User: The target is an excisionase family DNA binding domain-containing protein from Bacillota.

Target sequence: MSVPYINYKQLEEFYTIKGTCELFEMSKSELKAACEKYNVQPRQNEIGVYGFVKYDICRLHNLLYYEGRNHDSDVREEDPWA

Starting antibody Fv, numbered sequentially along each chain: VH: EVQLVESGGGLVQPGGSLRLSCAASEITISKYPMRWVRQAPGKGLEWVSDILASGTLNYADSVKGRFSISRDNSKNTMYLQMSDLRAEDTAVYYCARVFVEANDRKDVWGQGTTVTVSS VL: DIQMTQSPASLSASVGDRVTISCQASQDIIPFLNWYQHKPGRAPKLLIFDASKLQTGVPSRFSGSGSGTHFTLTISSLQPEDIATYYCLQYLDPLLTFGGGTKVEIK

A model of the two together, with the target as the first chain:
Amino acid sequence: MSVPYINYKQLEEFYTIKGTCELFEMSKSELKAACEKYNVQPRQNEIGVYGFVKYDICRLHNLLYYEGRNHDSDVREEDPWA
Amino acid sequence: EVQLVESGGGLVQPGGSLRLSCAASEITISKYPMRWVRQAPGKGLEWVSDILASGTLNYADSVKGRFSISRDNSKNTMYLQMSDLRAEDTAVYYCARVFVEANDRKDVWGQGTTVTVSS
Amino acid sequence: DIQMTQSPASLSASVGDRVTISCQASQDIIPFLNWYQHKPGRAPKLLIFDASKLQTGVPSRFSGSGSGTHFTLTISSLQPEDIATYYCLQYLDPLLTFGGGTKVEIK
Repeated sequence: MSVPYINYKQLEEFYTIKGTCELFEMSKSELKAACEKYNVQPRQNEIGVYGFVKYDICRLHNLLYYEGRNHDSDVREEDPWA
Repeated sequence: EVQLVESGGGLVQPGGSLRLSCAASEITISKYPMRWVRQAPGKGLEWVSDILASGTLNYADSVKGRFSISRDNSKNTMYLQMSDLRAEDTAVYYCARVFVEANDRKDVWGQGTTVTVSS
Repeated sequence: DIQMTQSPASLSASVGDRVTISCQASQDIIPFLNWYQHKPGRAPKLLIFDASKLQTGVPSRFSGSGSGTHFTLTISSLQPEDIATYYCLQYLDPLLTFGGGTKVEIK
């Protein structure tokens, strides 16, 4: 999975879950999986809406932008009986 | 044992071209970010280019339009095609495989290959 | 582009001394900063990532701190094998930039 380039300097201080999905160009289920992988929890803003603060957006995006793909999966994708 | 080996360096005239190779052994590069970093004589380290796992290509402004990063997964080798070379491109060029996890980094680096741009 | 300024450019210290190296960013880079050690004739070696996280296999005498625009690398007790040039690298922007380096020598 890839995320688009994001200029972190231009980010708002808070994004809703939907806003984050749009920013990362991913589904809600993909975002949830990334959050679980990197242990990032949604927070509530001042009016009780769930989302992510700028720090969490930047950290999660940076990890996704530079992550490699699982090499154990590459080994399992080879045909062991060919 | 050395897992990344750069090659293809040498002496080249200004305006010339050169292709650097970064061959991997005992590790795979196909699904990792790969990086070129250089060090000019008497200078510090300078980032040159990345190829991300997604296939995204990033270049330093000083080389954009002149250098092209690529990889050939069948040969487990990354390349840096350099064109319109200038004296300021003279440097030792290192390649690296970038490894990024939440709490772990295990980059693998080569030992470098030297490019000299001189008339 | 994000400019990274290291200080000092060089230093000399005795074995066992506490050494502190600074890195200043031209803009907020959050914690997206690595520290590298580079010895003559060797490849660069990652010491610290995300400003403060010690890379596996790096001696605990190395530590990093800071966020935003000001970052430090500390060697709590300098050893002879720590003679090297140290570089910070920002990776907030995909146009990565190194600091100018700090050369560490033994008196």

Reply: All structures and binding effects here are computed predictions, not measurements.

User: The first round is H:T28I + H:P33R, in heavy-chain CDR-H1. H:Thr28 rests against the target's His71, and H:Pro33 against its Tyr66. Does binding survive intact?

Reply: No, it is predicted to weaken, so the start remains the working design. The variant has no reliable pose. Arginine may be too long for the space beside Tyr66, but either mutation could be responsible.

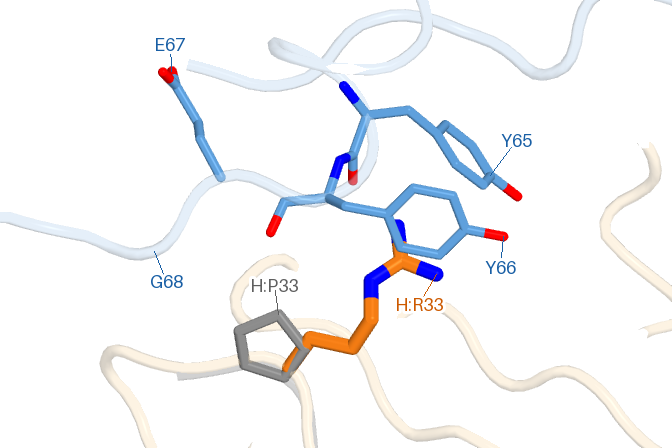
H:P33R overlaid on the earlier pose near Tyr65, Tyr66 and Glu67, with the old side chain gray, the new one orange and target residues blue. Only one of the repeated predictions is pictured each time, with dashes for its possible hydrogen bonds; some don't hold up in repeat predictions, and the text doesn't count them.

User: Next is H:P33V + L:F32L. H:Pro33 meets Tyr66, while light-chain L:Phe32 lies across the target's helical Cys58, Arg59 and Asn62. Where does this variant stand?

Reply: About level with the working design in predicted binding, and it is not kept. H:Val33 preserves the Tyr66 contact, probably because it is compact and nonpolar like proline. L:Leu32 retains only Asn62, and H:Tyr32 loses its hydrogen bond to His71, at little apparent net cost.

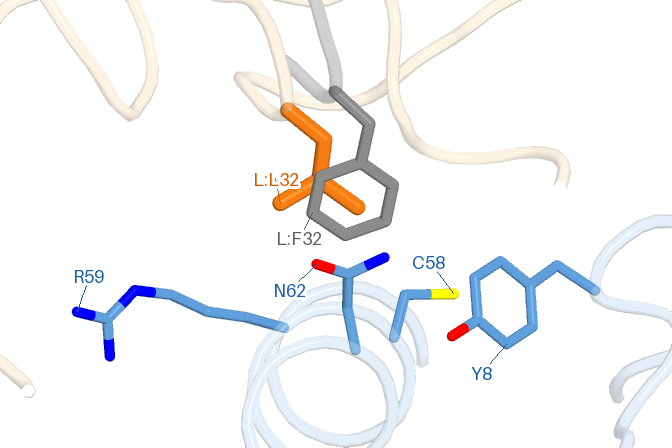
L:F32L with Tyr8, Cys58, Arg59 and Asn62.

User: Does H:T28G + H:N58Y reduce affinity? H:Thr28 contacts His71, and H:Asn58 in CDR-H2 grazes Tyr65.

Reply: Yes, predicted affinity decreases, and no dependable pose emerges. Glycine removes a contacting side chain and tyrosine adds bulk near Tyr65; either might hurt.

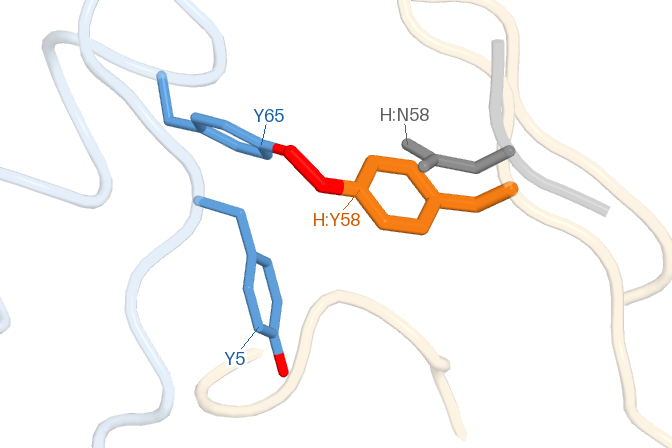
H:N58Y with Tyr5 and Tyr65.

User: H:Tyr32 packs against His71 and hydrogen-bonds to it, while H:Ser54 brushes Ser2 and Arg69. Does H:Y32D + H:S54T compromise binding?

Reply: Yes, the prediction is worse, with the binder's placement uncertain. Aspartate cannot supply an aromatic face for His71, a plausible cost, though threonine's effect is not separated.

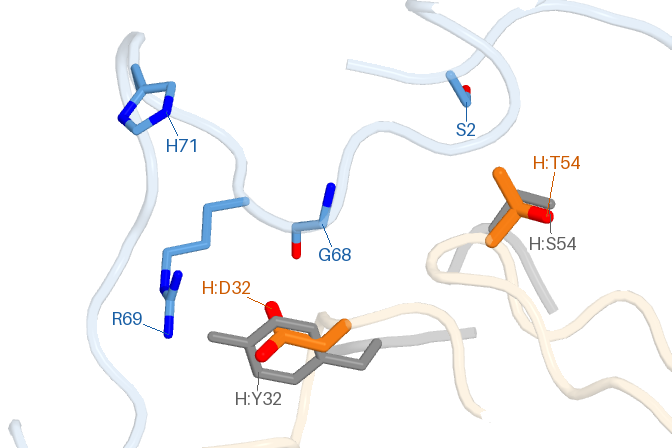
H:Y32D + H:S54T with Ser2, Arg69 and His71.

User: H:Phe99 in CDR-H3 has no consistent target contact, and L:Asp93 in CDR-L3 just reaches Tyr5 and Tyr66. How does H:F99H + L:D93N look?

Reply: Promising: predicted binding improves greatly, and this becomes the working design. L:Asn93 hydrogen-bonds to Tyr8 and Asn62, with a backbone bond to Asn62 too, and nestles against Tyr65 and Tyr66. L:Tyr91 shifts its packing from Asn62 to Tyr66.

A neutral amide can both donate and accept hydrogen bonds, and may suit these aromatic surroundings better than a charge. H:His99 still makes no stable contact, but could contribute indirectly.

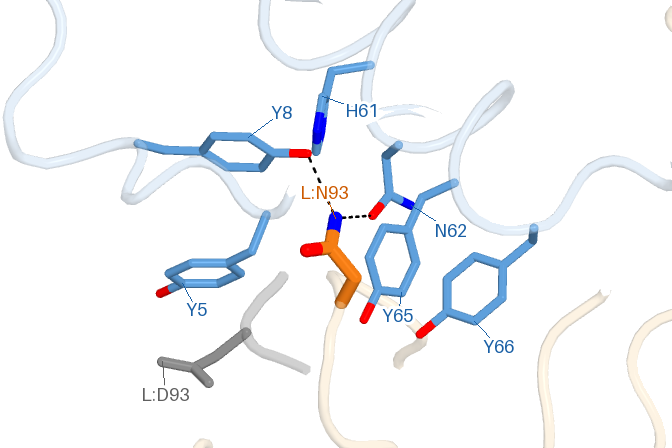
L:D93N with Tyr8, Asn62, Tyr65 and Tyr66.

User: H:Glu101 in CDR-H3 only skims the target's Tyr38. Should I expect H:E101D to boost binding?

Reply: No, expect a decline. H:Asp101 skims Tyr38 too, so the contacts do not explain it. With the charge unchanged, the shorter side chain may alter the loop's preferred shape.

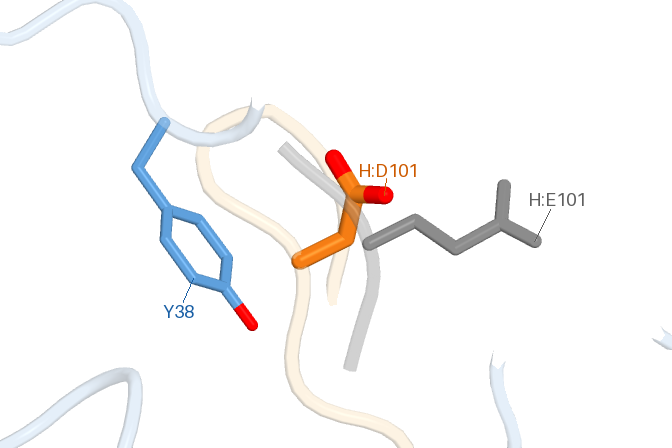
H:E101D with Tyr38.

User: Now H:E101D + H:A102Y. H:Glu101 is at the edge of Tyr38, and H:Ala102 sits against it. Does binding survive intact?

Reply: No, it weakens sharply in the prediction, leaving no trustworthy pose. Aspartate alone is already unfavorable, and the larger drop suggests tyrosine adds to the problem.

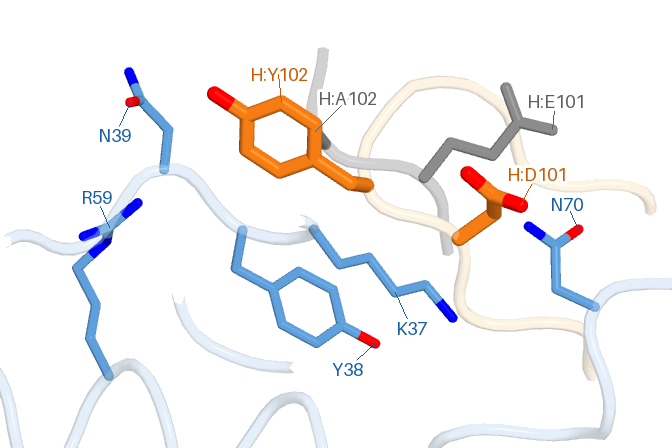
H:E101D + H:A102Y with Lys37, Tyr38 and Asn39.

User: Where does H:A102Y alone stand, replacing the methyl group that meets Tyr38?

Reply: Behind the working design in predicted binding. H:Tyr102 contacts Tyr38 and Asn39, but H:Pro33 slides off Tyr66 onto Glu67 and Gly68, and H:Tyr32 gains Arg69. The ring seems to displace the heavy chain, so added contact need not mean better fit.

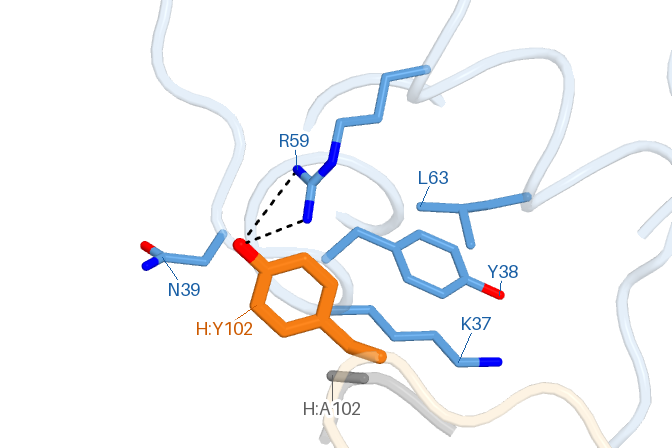
H:A102Y with Tyr38, Asn39 and Arg59.

User: L:Tyr91 leans on Tyr66 and makes a backbone hydrogen bond to Asn62, while L:Leu92 lies against Tyr8. Does L:Y91F + L:L92A reduce affinity?

Reply: No, predicted affinity increases, and both mutations join the working design. L:Phe91 keeps the backbone bond and now packs against Asn62. L:Ala92 hardly reaches Tyr8, which L:Phe32 picks up.

Trimming these side chains may let the light chain settle better, though neither is tested alone. L:Asn93 loses its hydrogen bonds to Tyr8 and Asn62, so those appear dispensable.

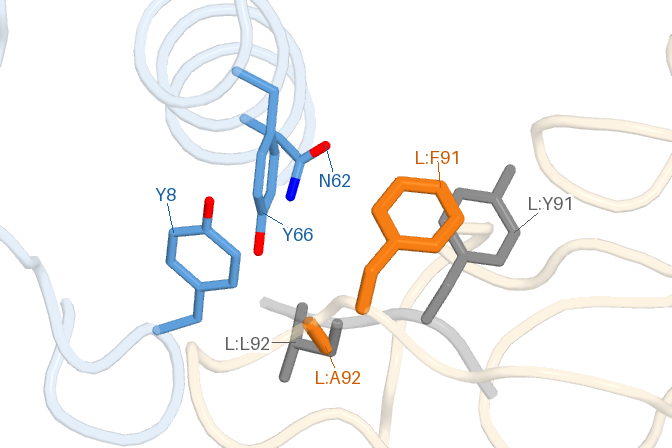
L:Y91F + L:L92A with Tyr8, Asn62 and Tyr66.

User: H:Val100 contacts Tyr66, and H:Glu101 now grazes Leu63. Does H:V100M + H:E101D compromise binding?

Reply: Yes, binding is modelled as worse. Both new residues keep the same partners, so the contacts offer no explanation. Aspartate's earlier penalty could account for it, leaving methionine's role unclear.

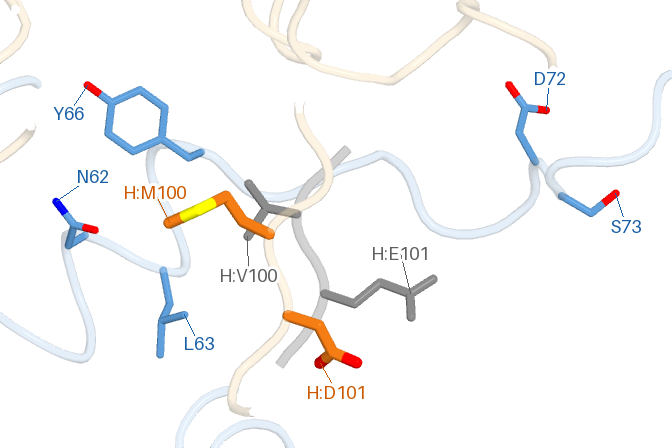
H:V100M + H:E101D with Asn62, Leu63 and Tyr66.

User: H:Asp104 in CDR-H3 makes no lasting target contact. How does H:D104Y look?

Reply: Unremarkable, with predicted binding about unchanged, and it is not adopted. H:Tyr104 also stays clear of the target, which probably explains why such different chemistry is tolerated.

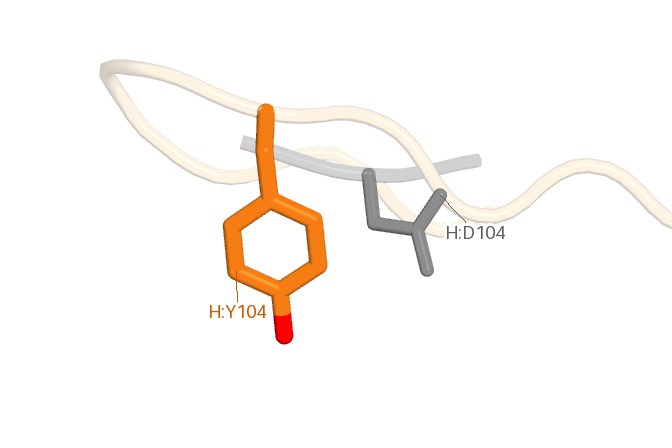
H:D104Y, with no target residue close enough to draw.

User: H:Asn58 now hydrogen-bonds to Tyr65, and L:Ala92 lightly touches Tyr8. Should I expect H:N58Y + L:A92K to boost binding?

Reply: No, expect a steep decline, with no credible pose. Tyrosine removes the amide that bonds to Tyr65, while lysine puts a long, positive side chain near Tyr8 and the target's own Lys9. Crowding or repulsion is plausible, but the two mutations cannot be disentangled.

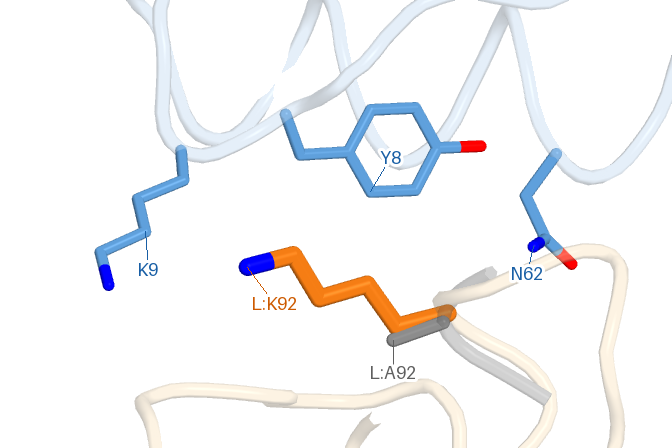
L:A92K overlaid on the earlier pose near Tyr8, Lys9 and Asn62.

User: H:His99 has no regular target partner, while L:Phe32 spans Tyr8, Cys58, Arg59 and Asn62. Does binding survive H:H99W + L:F32L intact?

Reply: No, it is predicted to weaken greatly. H:Trp99 just reaches Gly68, L:Leu32 loses Arg59, and L:Ile30 leaves Tyr8 as L:Ala92 closes on it. Leucine is tolerated in the earlier pairing, so either bulky tryptophan disturbs CDR-H3 or the current fit depends more on phenylalanine.

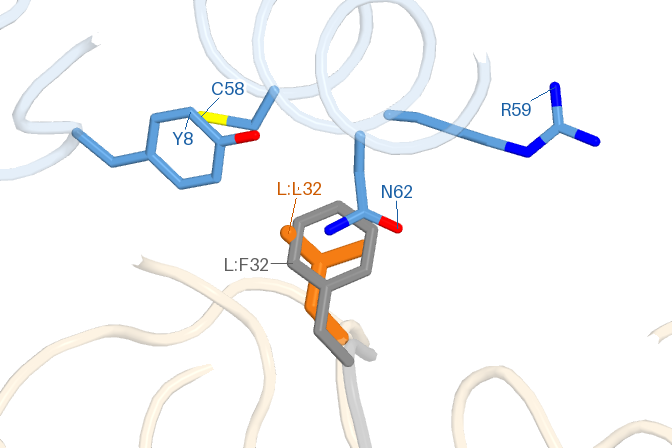
L:F32L with Tyr8, Cys58, Arg59 and Asn62.

User: L:Pro31 in CDR-L1 rests on the target's Tyr55. Where does L:P31L stand?

Reply: Ahead in predicted binding, so it enters the working design. L:Leu31 has the same partner, so no new contact explains the gain. Leucine may cover the aromatic ring better, or removing proline may relax the loop.

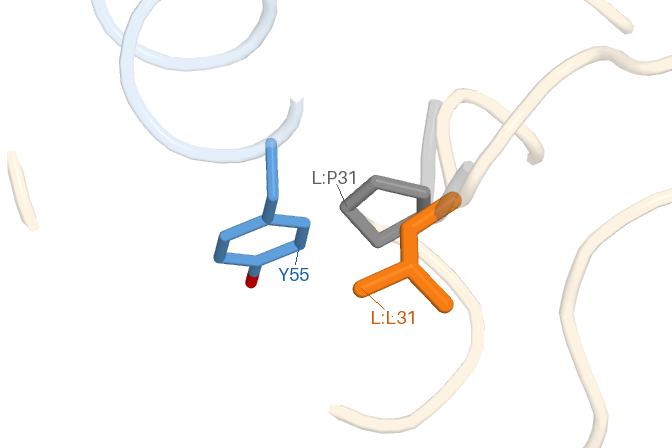
L:P31L with Tyr55.

User: H:Thr56 in CDR-H2 brushes Tyr65, and H:Glu101 brushes Tyr38 and Leu63. Does H:T56K + H:E101D reduce affinity?

Reply: Yes, computed affinity decreases. Both positions keep their faint contacts, and H:Val100 gains packing against Leu63, so no lost contact accounts for it. The result fits aspartate's earlier cost and says little about lysine.

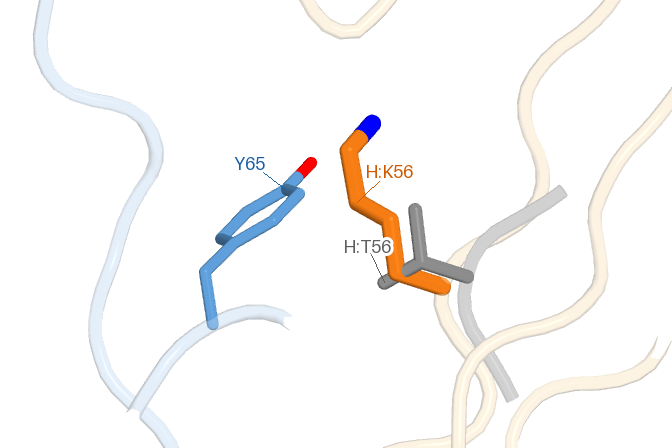
H:T56K with Tyr65.

User: H:Val100 now only skims Leu63 and Tyr66, and L:Asn93 skims Tyr5 and Tyr66. Does H:V100M + L:N93T compromise binding?

Reply: Yes, the prediction worsens. H:Met100 presses against Tyr66 and L:Thr93 grazes it, but H:Ala102 loses Tyr38 and L:Pro94 loses Tyr65. Longer methionine or branched threonine may nudge the loops away from those rings.

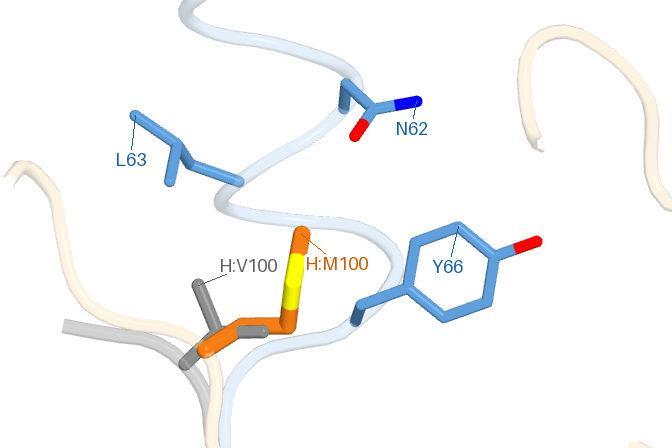
H:V100M with Asn62, Leu63 and Tyr66.

User: H:Ala102 still sits against Tyr38. How does H:A102Y look on the current working design?

Reply: Poor; predicted binding deteriorates sharply. H:Tyr102 leaves Tyr38 and only brushes Lys37, while H:Val100 gains Glu67. Again the ring seems to be accommodated only by shifting the heavy chain.

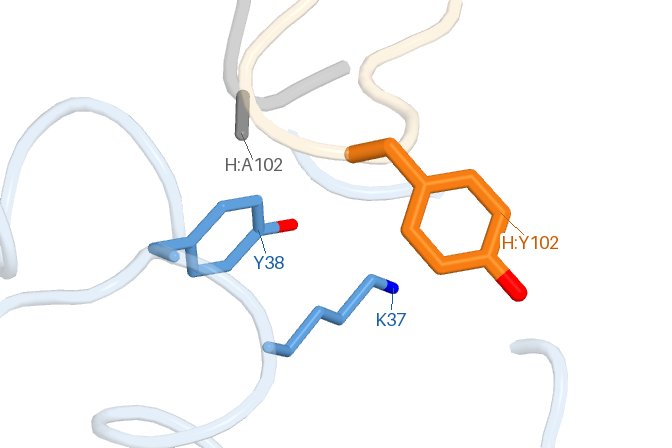
H:A102Y with Lys37 and Tyr38.

User: Should I expect H:T56K + H:A102Y to boost binding, with H:Thr56 grazing Tyr65 and H:Ala102 against Tyr38?

Reply: No, expect a large decline. H:Lys56 still grazes Tyr65 and H:Tyr102 does contact Tyr38, so the contacts do not explain the loss. Tyrosine alone is similarly costly, making it the likelier cause.

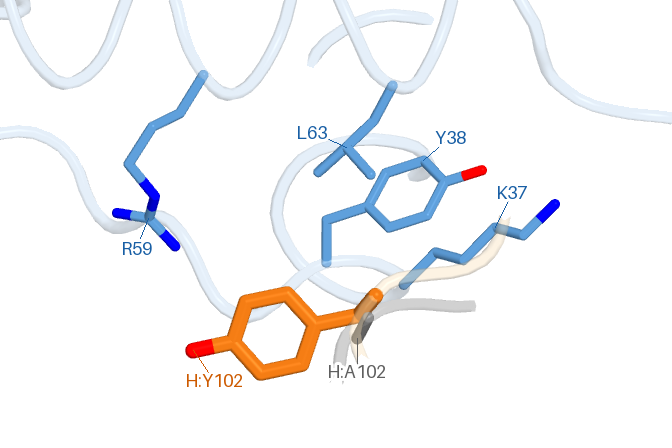
H:A102Y with Lys37, Tyr38, Arg59 and Leu63.

User: Which design is best overall, and what does this target want?

Reply: The best carries H:F99H + L:P31L + L:Y91F + L:L92A + L:D93N. It is predicted to bind far better than the start, with moderate confidence in the interface.

Final sequence: VH: EVQLVESGGGLVQPGGSLRLSCAASEITISKYPMRWVRQAPGKGLEWVSDILASGTLNYADSVKGRFSISRDNSKNTMYLQMSDLRAEDTAVYYCARVHVEANDRKDVWGQGTTVTVSS VL: DIQMTQSPASLSASVGDRVTISCQASQDIILFLNWYQHKPGRAPKLLIFDASKLQTGVPSRFSGSGSGTHFTLTISSLQPEDIATYYCLQFANPLLTFGGGTKVEIK

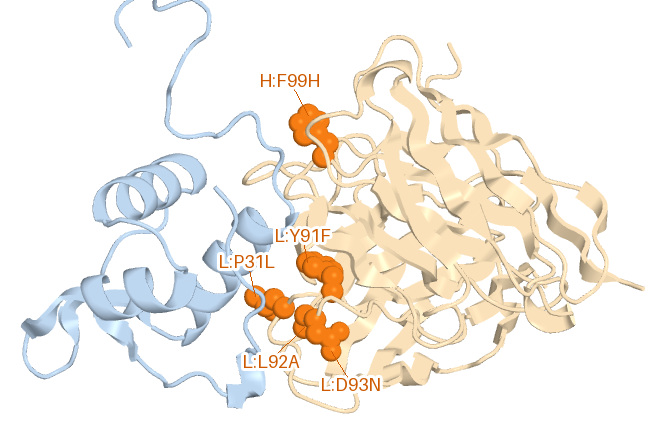
The final complex, with the target pale blue, the binder pale orange and side chains that differ from the start as orange spheres.

The predictions favor closely fitting nonpolar side chains on the target's tyrosine-rich helical surface. L:Ile30 and L:Leu31 cover Tyr55, with leucine preferred to proline at L:31. Aromatic L:Phe32 spans Tyr8, Cys58, Arg59 and Asn62, and L:Pro94 meets Tyr5 and Tyr65. Compact H:Pro33 and aliphatic H:Leu52 cover Tyr66, while small H:Ala102 suits Tyr38.

Hydrogen bonds complete the modelled interface: H:Asn58 to Tyr65, the L:Phe91 backbone to Asn62, and the H:Lys31 backbone to that of Arg69. Neutral L:Asn93 with H:His99, and L:Phe91 with small L:Ala92, are favored as pairs. Positive L:Lys53 remains near Arg59, a possible repulsion that is untested.

The clearest things to avoid are tyrosine at H:102 and aspartate at H:101, each predicted to weaken binding alone. Tyrosine at H:58, tryptophan at H:99, methionine at H:100 and lysine at L:92 also warrant caution, though they appear only in unfavorable pairs.